# Nanobody mutations against an Acinetobacter signal peptide-containing protein

The target, a signal peptide-containing protein from Acinetobacter (possibly one domain of it): MKSFLISGAFALSLFSTLANAEYYKVYIKRDDSNIYMDTQAKLIIKTKYCYEYIYGEEAILIYDKYSYSNQLIFKNGEKCDVDWIAVIQ

The starting nanobody, numbered sequentially rather than by an antibody scheme: QLQLVESGGGLVQAGGSLRLSCTASGSTSVMGWFRQGPGKEREFVAVIDVSDGSTYYVDSVKGRFTISRDNAKNTLYLQMNSLKSEDTAVYYCAAKPEGNPDPVLYWGKGTRVTVSS

Predicted complex (target, then binder):
Amino acid sequence: MKSFLISGAFALSLFSTLANAEYYKVYIKRDDSNIYMDTQAKLIIKTKYCYEYIYGEEAILIYDKYSYSNQLIFKNGEKCDVDWIAVIQ
Amino acid sequence: QLQLVESGGGLVQAGGSLRLSCTASGSTSVMGWFRQGPGKEREFVAVIDVSDGSTYYVDSVKGRFTISRDNAKNTLYLQMNSLKSEDTAVYYCAAKPEGNPDPVLYWGKGTRVTVSS
């Protein structure tokens, strides 16, 4: 059943929450140019023109499946655009 | 539902070659190969981005394995040369369906590769 639907006087609050990207802590290593792999092999992150090295360290993934501006942010402050991700189950 | 069917696995001597194939039942945006060795977690081997043909490999197979795709046949290949005993695993084809926003991979049933010394 569709749970809920009625939000206040307008639907504005509904779609603004749906539009927000989420922030994820990820622990990744670089497996190839533009390929970052979760250390537990649960996630692949493919970037665009990304040259940052990382070996099992924390980074921040900004991701929404409908966003065109997803990013991978490294601890040194460098940011790379994300092309796609794939969840490994 | 996207379906993936692998073939080409078998028994081969170290130093030998095998070619794996995987046929997809529908359009894909990303395809790849993963493998699971005895007693190990599944690991990434290679991936191809269908939109621009770019390919990526785990370091341990670079120079020995080549991923490729026949777009007209929706068929993914893995050419495995200079095989080593550590390449022994079940190899899985994986893909993202084109046009699906969910990042979840679909998987084949796998094909077994055994490299004997």
């Amino acid at each position: 059943m569709k749970s809920f639907l009625i939000s206040g006087a307008f639907a504005l609050s509904l779609f603004s929450t749906l539009a927000n990207a989420e922030y994820y802590k990820v622990y990744i290593k670089r497996d190839d140019s533009n390929i970052y792999m979760d250390t537990q092999a649960k996630l692949i992150i493919k970037t665009k023109y990304c040259y940052e090295y990382i070996y099992g360290e924390e980074a921040i993934l900004i991701y929404d499946k409908y966003s065109y501006s997803n990013q991978l942010i490294f601890k040194n402050g460098e940011k790379c655009d994300v092309d796609w991700i794939a969840v490994i189950q | 539902q996207l379906q993936l069917v692998e073939s080409g696995g078998g028994l081969v001597q170290a130093g030998g070659s095998l070619r794996l194939s995987c046929t997809a039942s529908g359009s894909t945006s990303v395809m790849g190969w993963f493998r699971q060795g005895p007693g190990k977690e599944r690991e990434f081997v290679a991936v191809i981005d269908v939109s621009d043909g770019s390919t990526y490999y785990v370091d341990s197979v670079k120079g020995r394995f080549t991923i490729s795709r026949d777009n007209a046949k929706n068929t993914l290949y893995l050419q495995m040369n200079s095989l080593k005993s550590e390449d022994t695993a079940v190899y899985y084809c994986a893909a993202k369906p084109e046009g699906n926003p969910d990042p979840v991979l679909y998987w084949g049933k796998g094909t077994r590769v055994t490299v004997s010394s």

All structures and binding outcomes here are computed predictions, not measurements.

## Pro101→Val/Val104→Tyr

Nanobody Pro101 rests against target Lys65 and Tyr66, while Val104 grazes target Val87. Does Pro101→Val/Val104→Tyr send predicted binding up or down, or leave it flat?

Prediction: Flat. Val101 keeps proline's partners, and Tyr104 makes fuller contact with target Val87 to no evident advantage. The starting design remains the parent.

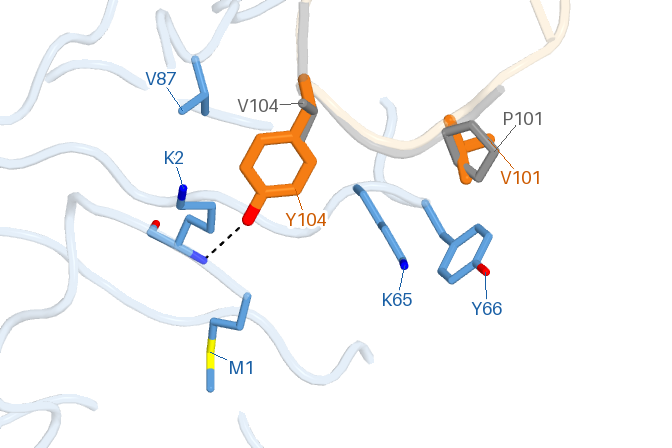
Pro101→Val/Val104→Tyr near target Lys65, Tyr66 and Val87, with old side chains gray, new ones orange and target residues blue. These views use one predicted model apiece and draw its polar contacts as dashes; the text follows the consensus of the predictions, so the two can differ.

## Val30→Leu/Asp102→Trp

Nanobody Val30 touches target Trp84, and Asp102 forms a salt bridge with target Lys65. Is any binding benefit expected from Val30→Leu/Asp102→Trp?

Prediction: None; the pair is a large liability and is dropped. No reliable binding pose emerges. Added bulk or lost charge could contribute, but neither mutation can be singled out.

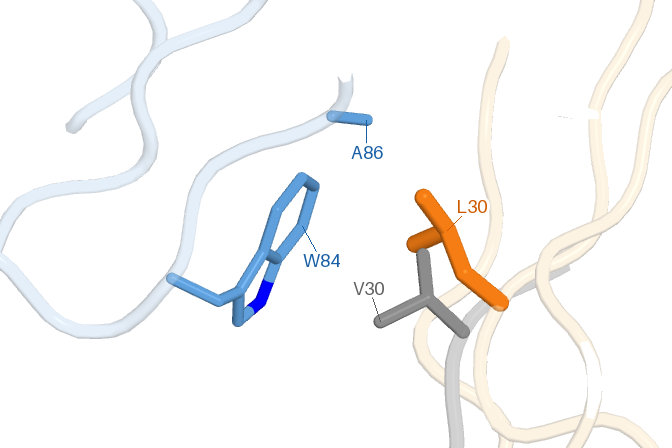
Val30→Leu beside target Trp84 and Ala86.

## Lys96→Leu

Nanobody Lys96 hydrogen-bonds to the backbone of target Ile85. Is Lys96→Leu predicted to strengthen or weaken binding?

Prediction: Strengthen it. Leu96 sits against target Ala86, and nanobody Leu105 adds contacts with target Val87 and Ile88. This nonpolar stretch probably suits leucine better than a charged amine, which is costly to bury. The candidate becomes the parent.

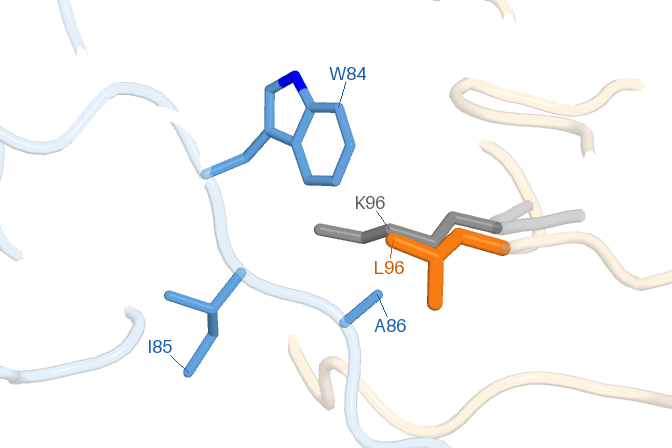
Lys96→Leu with target Trp84, Ile85 and Ala86.

## Pro103→Gly/Val104→Leu

Nanobody Pro103 nestles against target Tyr63, Ile85 and Val87, sharing a backbone hydrogen bond with the last. Val104 brushes target Val87 and Gln89. Compared with the parent, does Pro103→Gly/Val104→Leu improve modelled binding?

Prediction: No, it declines, and the parent stays. Gly103 keeps only the hydrogen bond, and Leu104 remains peripheral. Losing the ring's packing likely outweighs a new backbone hydrogen bond from nanobody Pro101 to target Tyr63.

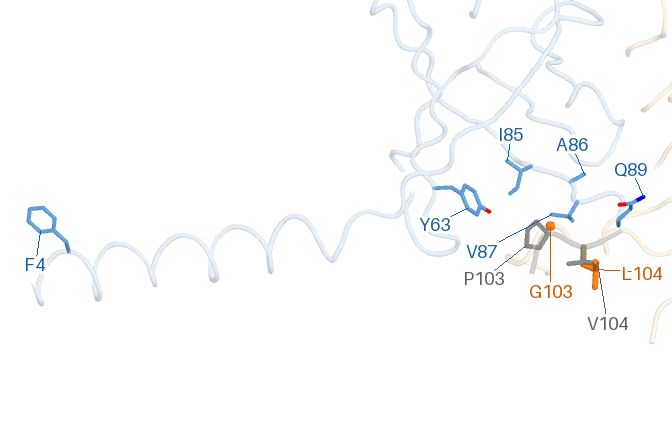
Pro103→Gly/Val104→Leu near target Tyr63, Ile85, Val87 and Gln89.

## Pro103→Val

The ring of nanobody Pro103 meets target Tyr63, Ile85 and Val87. Is Pro103→Val alone neutral for predicted binding?

Prediction: No, it is detrimental, so proline stays. Val103 retains contact with target Ile85 and the backbone bond, but loses the other packing. Nanobody Val104 gains target Gln89, while Pro101 leaves target Tyr66. Proline's shape and rigidity apparently matter beyond its nonpolar character.

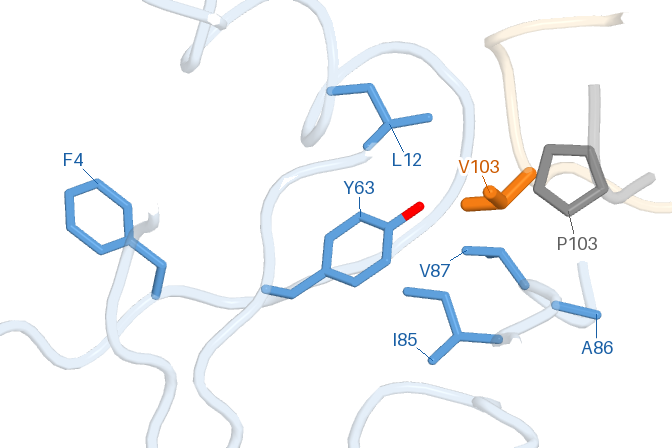
Pro103→Val with target Tyr63, Ile85 and Val87.

## Val30→Ile/Tyr56→Ile

Nanobody Val30 contacts target Trp84, and Tyr56 lies across target Asp32, Ser33, Ile35 and Lys46. Up, down or flat: where does Val30→Ile/Tyr56→Ile take computed binding?

Prediction: Far down, with no dependable pose, and the parent stands. Isoleucine may be unable to cover the surface that tyrosine does, although Ile30 could also be responsible.

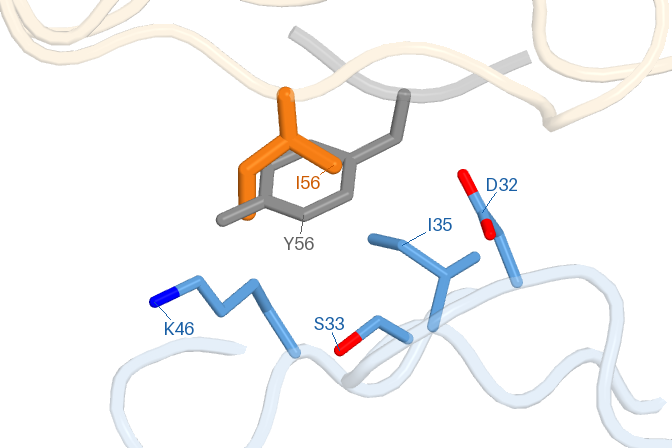
Tyr56→Ile beside target Asp32, Ser33, Ile35 and Lys46.

## Leu105→Phe

Nanobody Leu105 lies along target Ala86, Val87 and Ile88, with a backbone hydrogen bond to Val87. Does Leu105→Phe offer any predicted benefit?

Prediction: No benefit, no harm. Phe105 keeps the bond and trades packing against target Val87 for Ile44, plausibly an even exchange of nonpolar contacts. Leucine is retained.

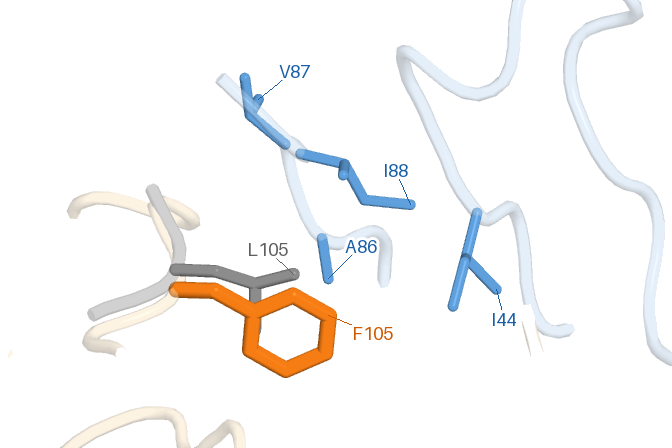
Leu105→Phe among target Ile44, Ala86, Val87 and Ile88.

## Asp49→Arg/Leu96→Ala

Nanobody Asp49 hydrogen-bonds to target Trp84 but sits near the target's like-charged Asp83. Leu96 touches target Ala86. Should Asp49→Arg/Leu96→Ala strengthen or weaken modelled binding?

Prediction: Weaken it greatly, so neither mutation is kept. The nanobody cannot be placed reliably. Any relief of charge repulsion may be outweighed by arginine's bulk, a disrupted hydrogen bond or alanine's shorter reach.

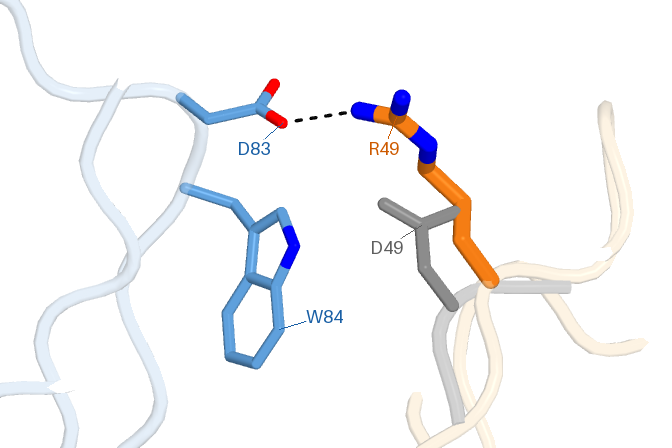
Asp49→Arg near target Asp83 and Trp84.

## Ser51→Gly/Thr55→Val

Nanobody Ser51 has no consistent target partner, and Thr55 only skims target Asp32. Does Ser51→Gly/Thr55→Val improve predicted binding over the parent?

Prediction: Yes, and both mutations carry forward. Gly51 still lacks a partner, and Val55 lightly touches target Ser33 and Ile35. Elsewhere, nanobody Val47 gains target Ile35 and Ile44, and Arg42 hydrogen-bonds to the backbone of target Gln89. Nanobody Tyr56 leaves target Asp32 and Lys46, and Asp102 loses its salt bridge. The benefit may be indirect, arising as the mutated loop resettles.

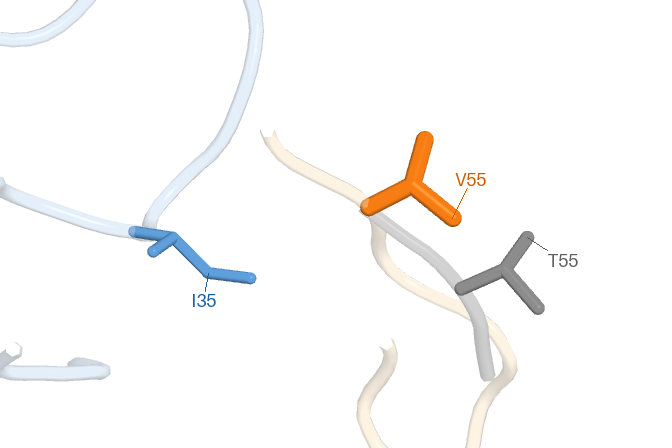
Thr55→Val beside target Ile35.

## Val30→Ile/Asp52→Trp

Nanobody Val30 meets target Trp84, while Asp52 forms a salt bridge with target Lys46, close to target Asp83. Is Val30→Ile/Asp52→Trp expected to be neutral?

Prediction: No, it is strongly detrimental and is discarded. Ile30 still touches target Trp84, but Trp52 finds no lasting contact, and nanobody Val47 moves from target Ile35 and Ile44 to Trp84. Both the lost salt bridge and this repacking may contribute.

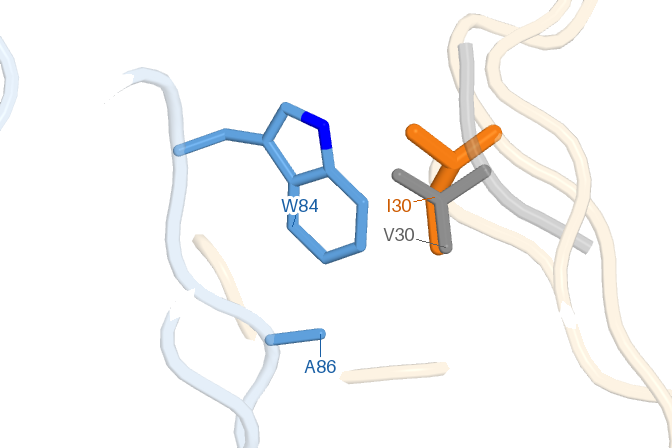
Val30→Ile with target Trp84 and Ala86.

## Val47→Gly/Tyr56→Met

Nanobody Val47 contacts target Ile35 and Ile44, and Tyr56 covers target Arg30, Ile35 and Met37. With Val47→Gly/Tyr56→Met, is predicted binding up, down or flat?

Prediction: Sharply down, leaving the parent in place. The pose shifts: Gly47 disengages, Met56 meets target Ile35, Lys46 and Trp84, and nanobody Asp49 loses its salt bridge to target Lys46. The original pair probably helps seat the nanobody on this nonpolar patch.

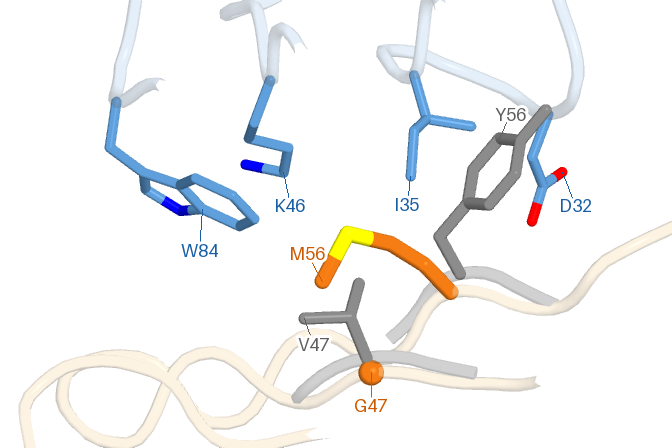
Val47→Gly/Tyr56→Met near target Ile35, Lys46 and Trp84, with the parent overlaid on the candidate's pose.

## Pro101→Gln/Pro103→Ile

Nanobody Pro101 leans on target Lys65 and Tyr66, and Pro103 on target Tyr63, Ile85 and Val87. Is there any computed benefit from Pro101→Gln/Pro103→Ile?

Prediction: None; it is a severe liability, and both prolines stay. No trustworthy pose results. Removing two backbone-restraining rings may loosen the loop.

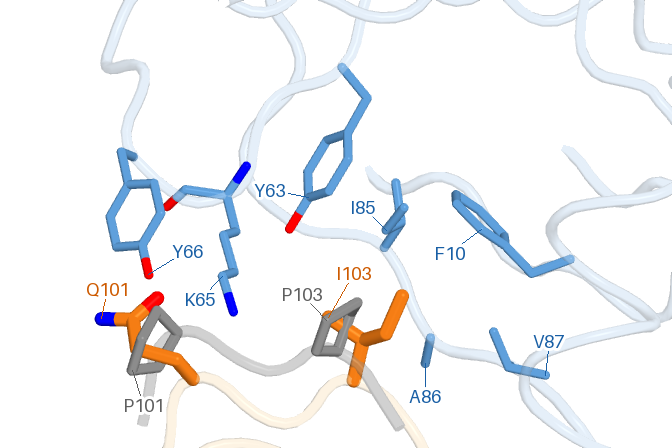
Pro101→Gln/Pro103→Ile with target Tyr63, Lys65, Tyr66, Ile85 and Val87.

## Asp52→Gln/Ser54→Gly

Nanobody Asp52 pairs with the charge of target Lys46, and Ser54 touches target Ile35 and Lys46. Is Asp52→Gln/Ser54→Gly expected to strengthen or weaken binding?

Prediction: Weaken it, so the parent continues. Gln52 hardly reaches target Lys46 and Asp83, and Gly54 makes no stable contact. Losing the salt bridge and the serine's packing likely costs more than easing repulsion from Asp83 returns.

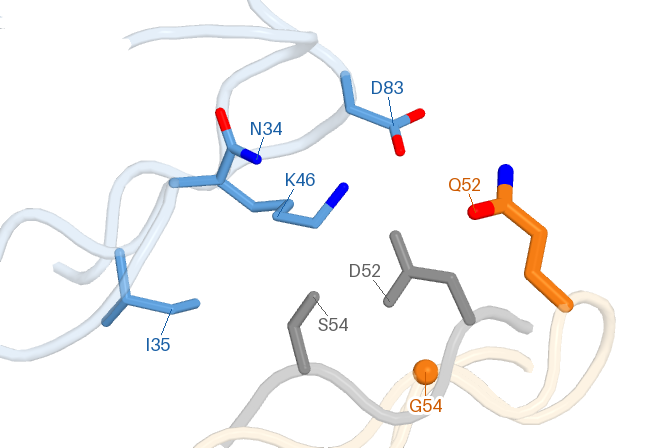
Asp52→Gln/Ser54→Gly near target Ile35, Lys46 and Asp83.

## Val30→Ile/Tyr56→Phe

Nanobody Val30 rests on target Trp84, and Tyr56 on target Arg30, Ile35 and Met37. Does Val30→Ile/Tyr56→Phe improve on the parent's modelled binding?

Prediction: No, it declines steeply, and the pair is dropped. In a shifted pose, Ile30 keeps target Trp84 and Phe56 meets target Asp32, Ile35 and Lys46. The missing hydroxyl may matter, but nanobody Val47 loses target Ile35 and Ile44 just as with Val30→Ile/Asp52→Trp, casting suspicion on Ile30.

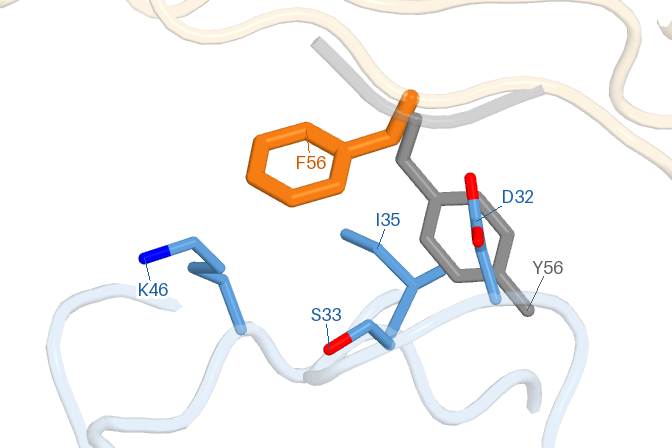
Tyr56→Phe near target Asp32, Ile35 and Lys46, with the parent overlaid on the candidate's pose.

## Val30→Ile/Pro103→Val

Nanobody Val30 adjoins target Trp84, and Pro103 fits against target Tyr63, Ile85 and Val87. Is Val30→Ile/Pro103→Val neutral for computed binding?

Prediction: No, it is very detrimental, gives no credible pose and is set aside. Pro103→Val alone does less harm in an earlier parent, suggesting that Ile30 adds a penalty, though the backgrounds differ.

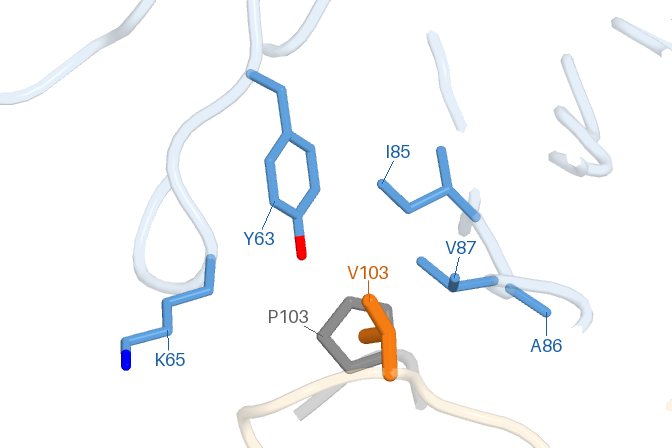
Pro103→Val among target Tyr63, Lys65, Ile85 and Val87.

## Val30→Met/Ser54→Ala

Nanobody Val30 contacts target Trp84, and Ser54 contacts target Ile35 and Lys46. Up, down or flat: how does Val30→Met/Ser54→Ala affect predicted binding?

Prediction: Up, and both mutations are kept. Met30 holds target Trp84, and Ala54 holds target Ile35. Nanobody Leu96 now reaches Trp84 too, and Asp102 regains its salt bridge with target Lys65, though Val47 loses target Ile44. Flexible, unbranched methionine may fit the tryptophan better than isoleucine or leucine, and alanine may suit its nonpolar neighbour, but their contributions cannot be separated.

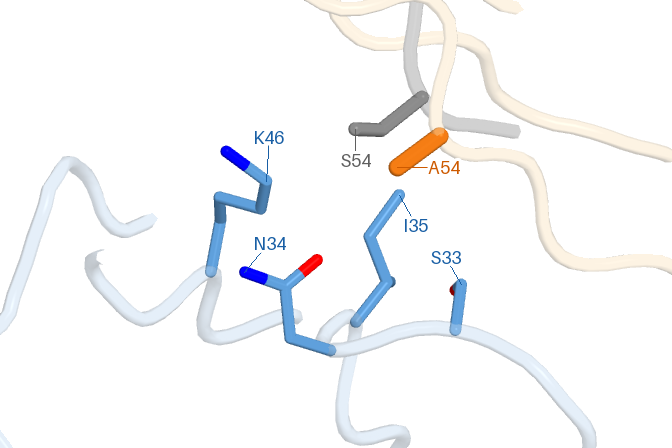
Ser54→Ala beside target Ser33, Asn34, Ile35 and Lys46.

## Val30→Met/Ser51→Gly/Ser54→Ala/Thr55→Val/Lys96→Leu

The best design overall has a confidently modelled interface and is predicted to bind far better than the start: QLQLVESGGGLVQAGGSLRLSCTASGSTSMMGWFRQGPGKEREFVAVIDVGDGAVYYVDSVKGRFTISRDNAKNTLYLQMNSLKSEDTAVYYCAALPEGNPDPVLYWGKGTRVTVSS

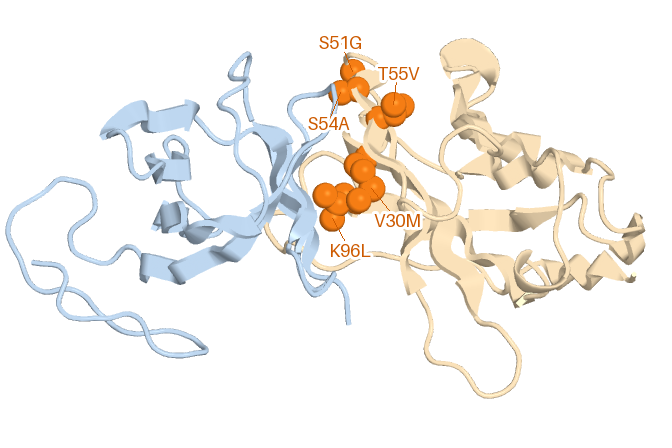
The whole complex, with the target pale blue, the nanobody pale orange and its mutated side chains as orange spheres.

The predictions favor nonpolar side chains along the target's Trp84–Ile88 stretch. On the nanobody, the clearest cases are leucine rather than lysine at 96 and proline at 103, whose backbone bonds to target Val87. Position 105 accepts leucine or phenylalanine, and Met30 is favored together with Ala54.

Over target Ile35, Met37 and Ile44, the favored design places nanobody Phe44, Val47, Ala54 and Tyr56, with the Gly51/Val55 pair nearby. It also keeps acidic residues facing lysines: nanobody Asp49 and Asp52 at target Lys46, and the apparently less essential Asp102 at target Lys65.

The predictions argue against replacing nanobody Pro103. They also disfavor isoleucine or leucine at 30, glycine at 47, and replacing Asp49, Asp52 or Tyr56, although those warnings rest only on paired mutations.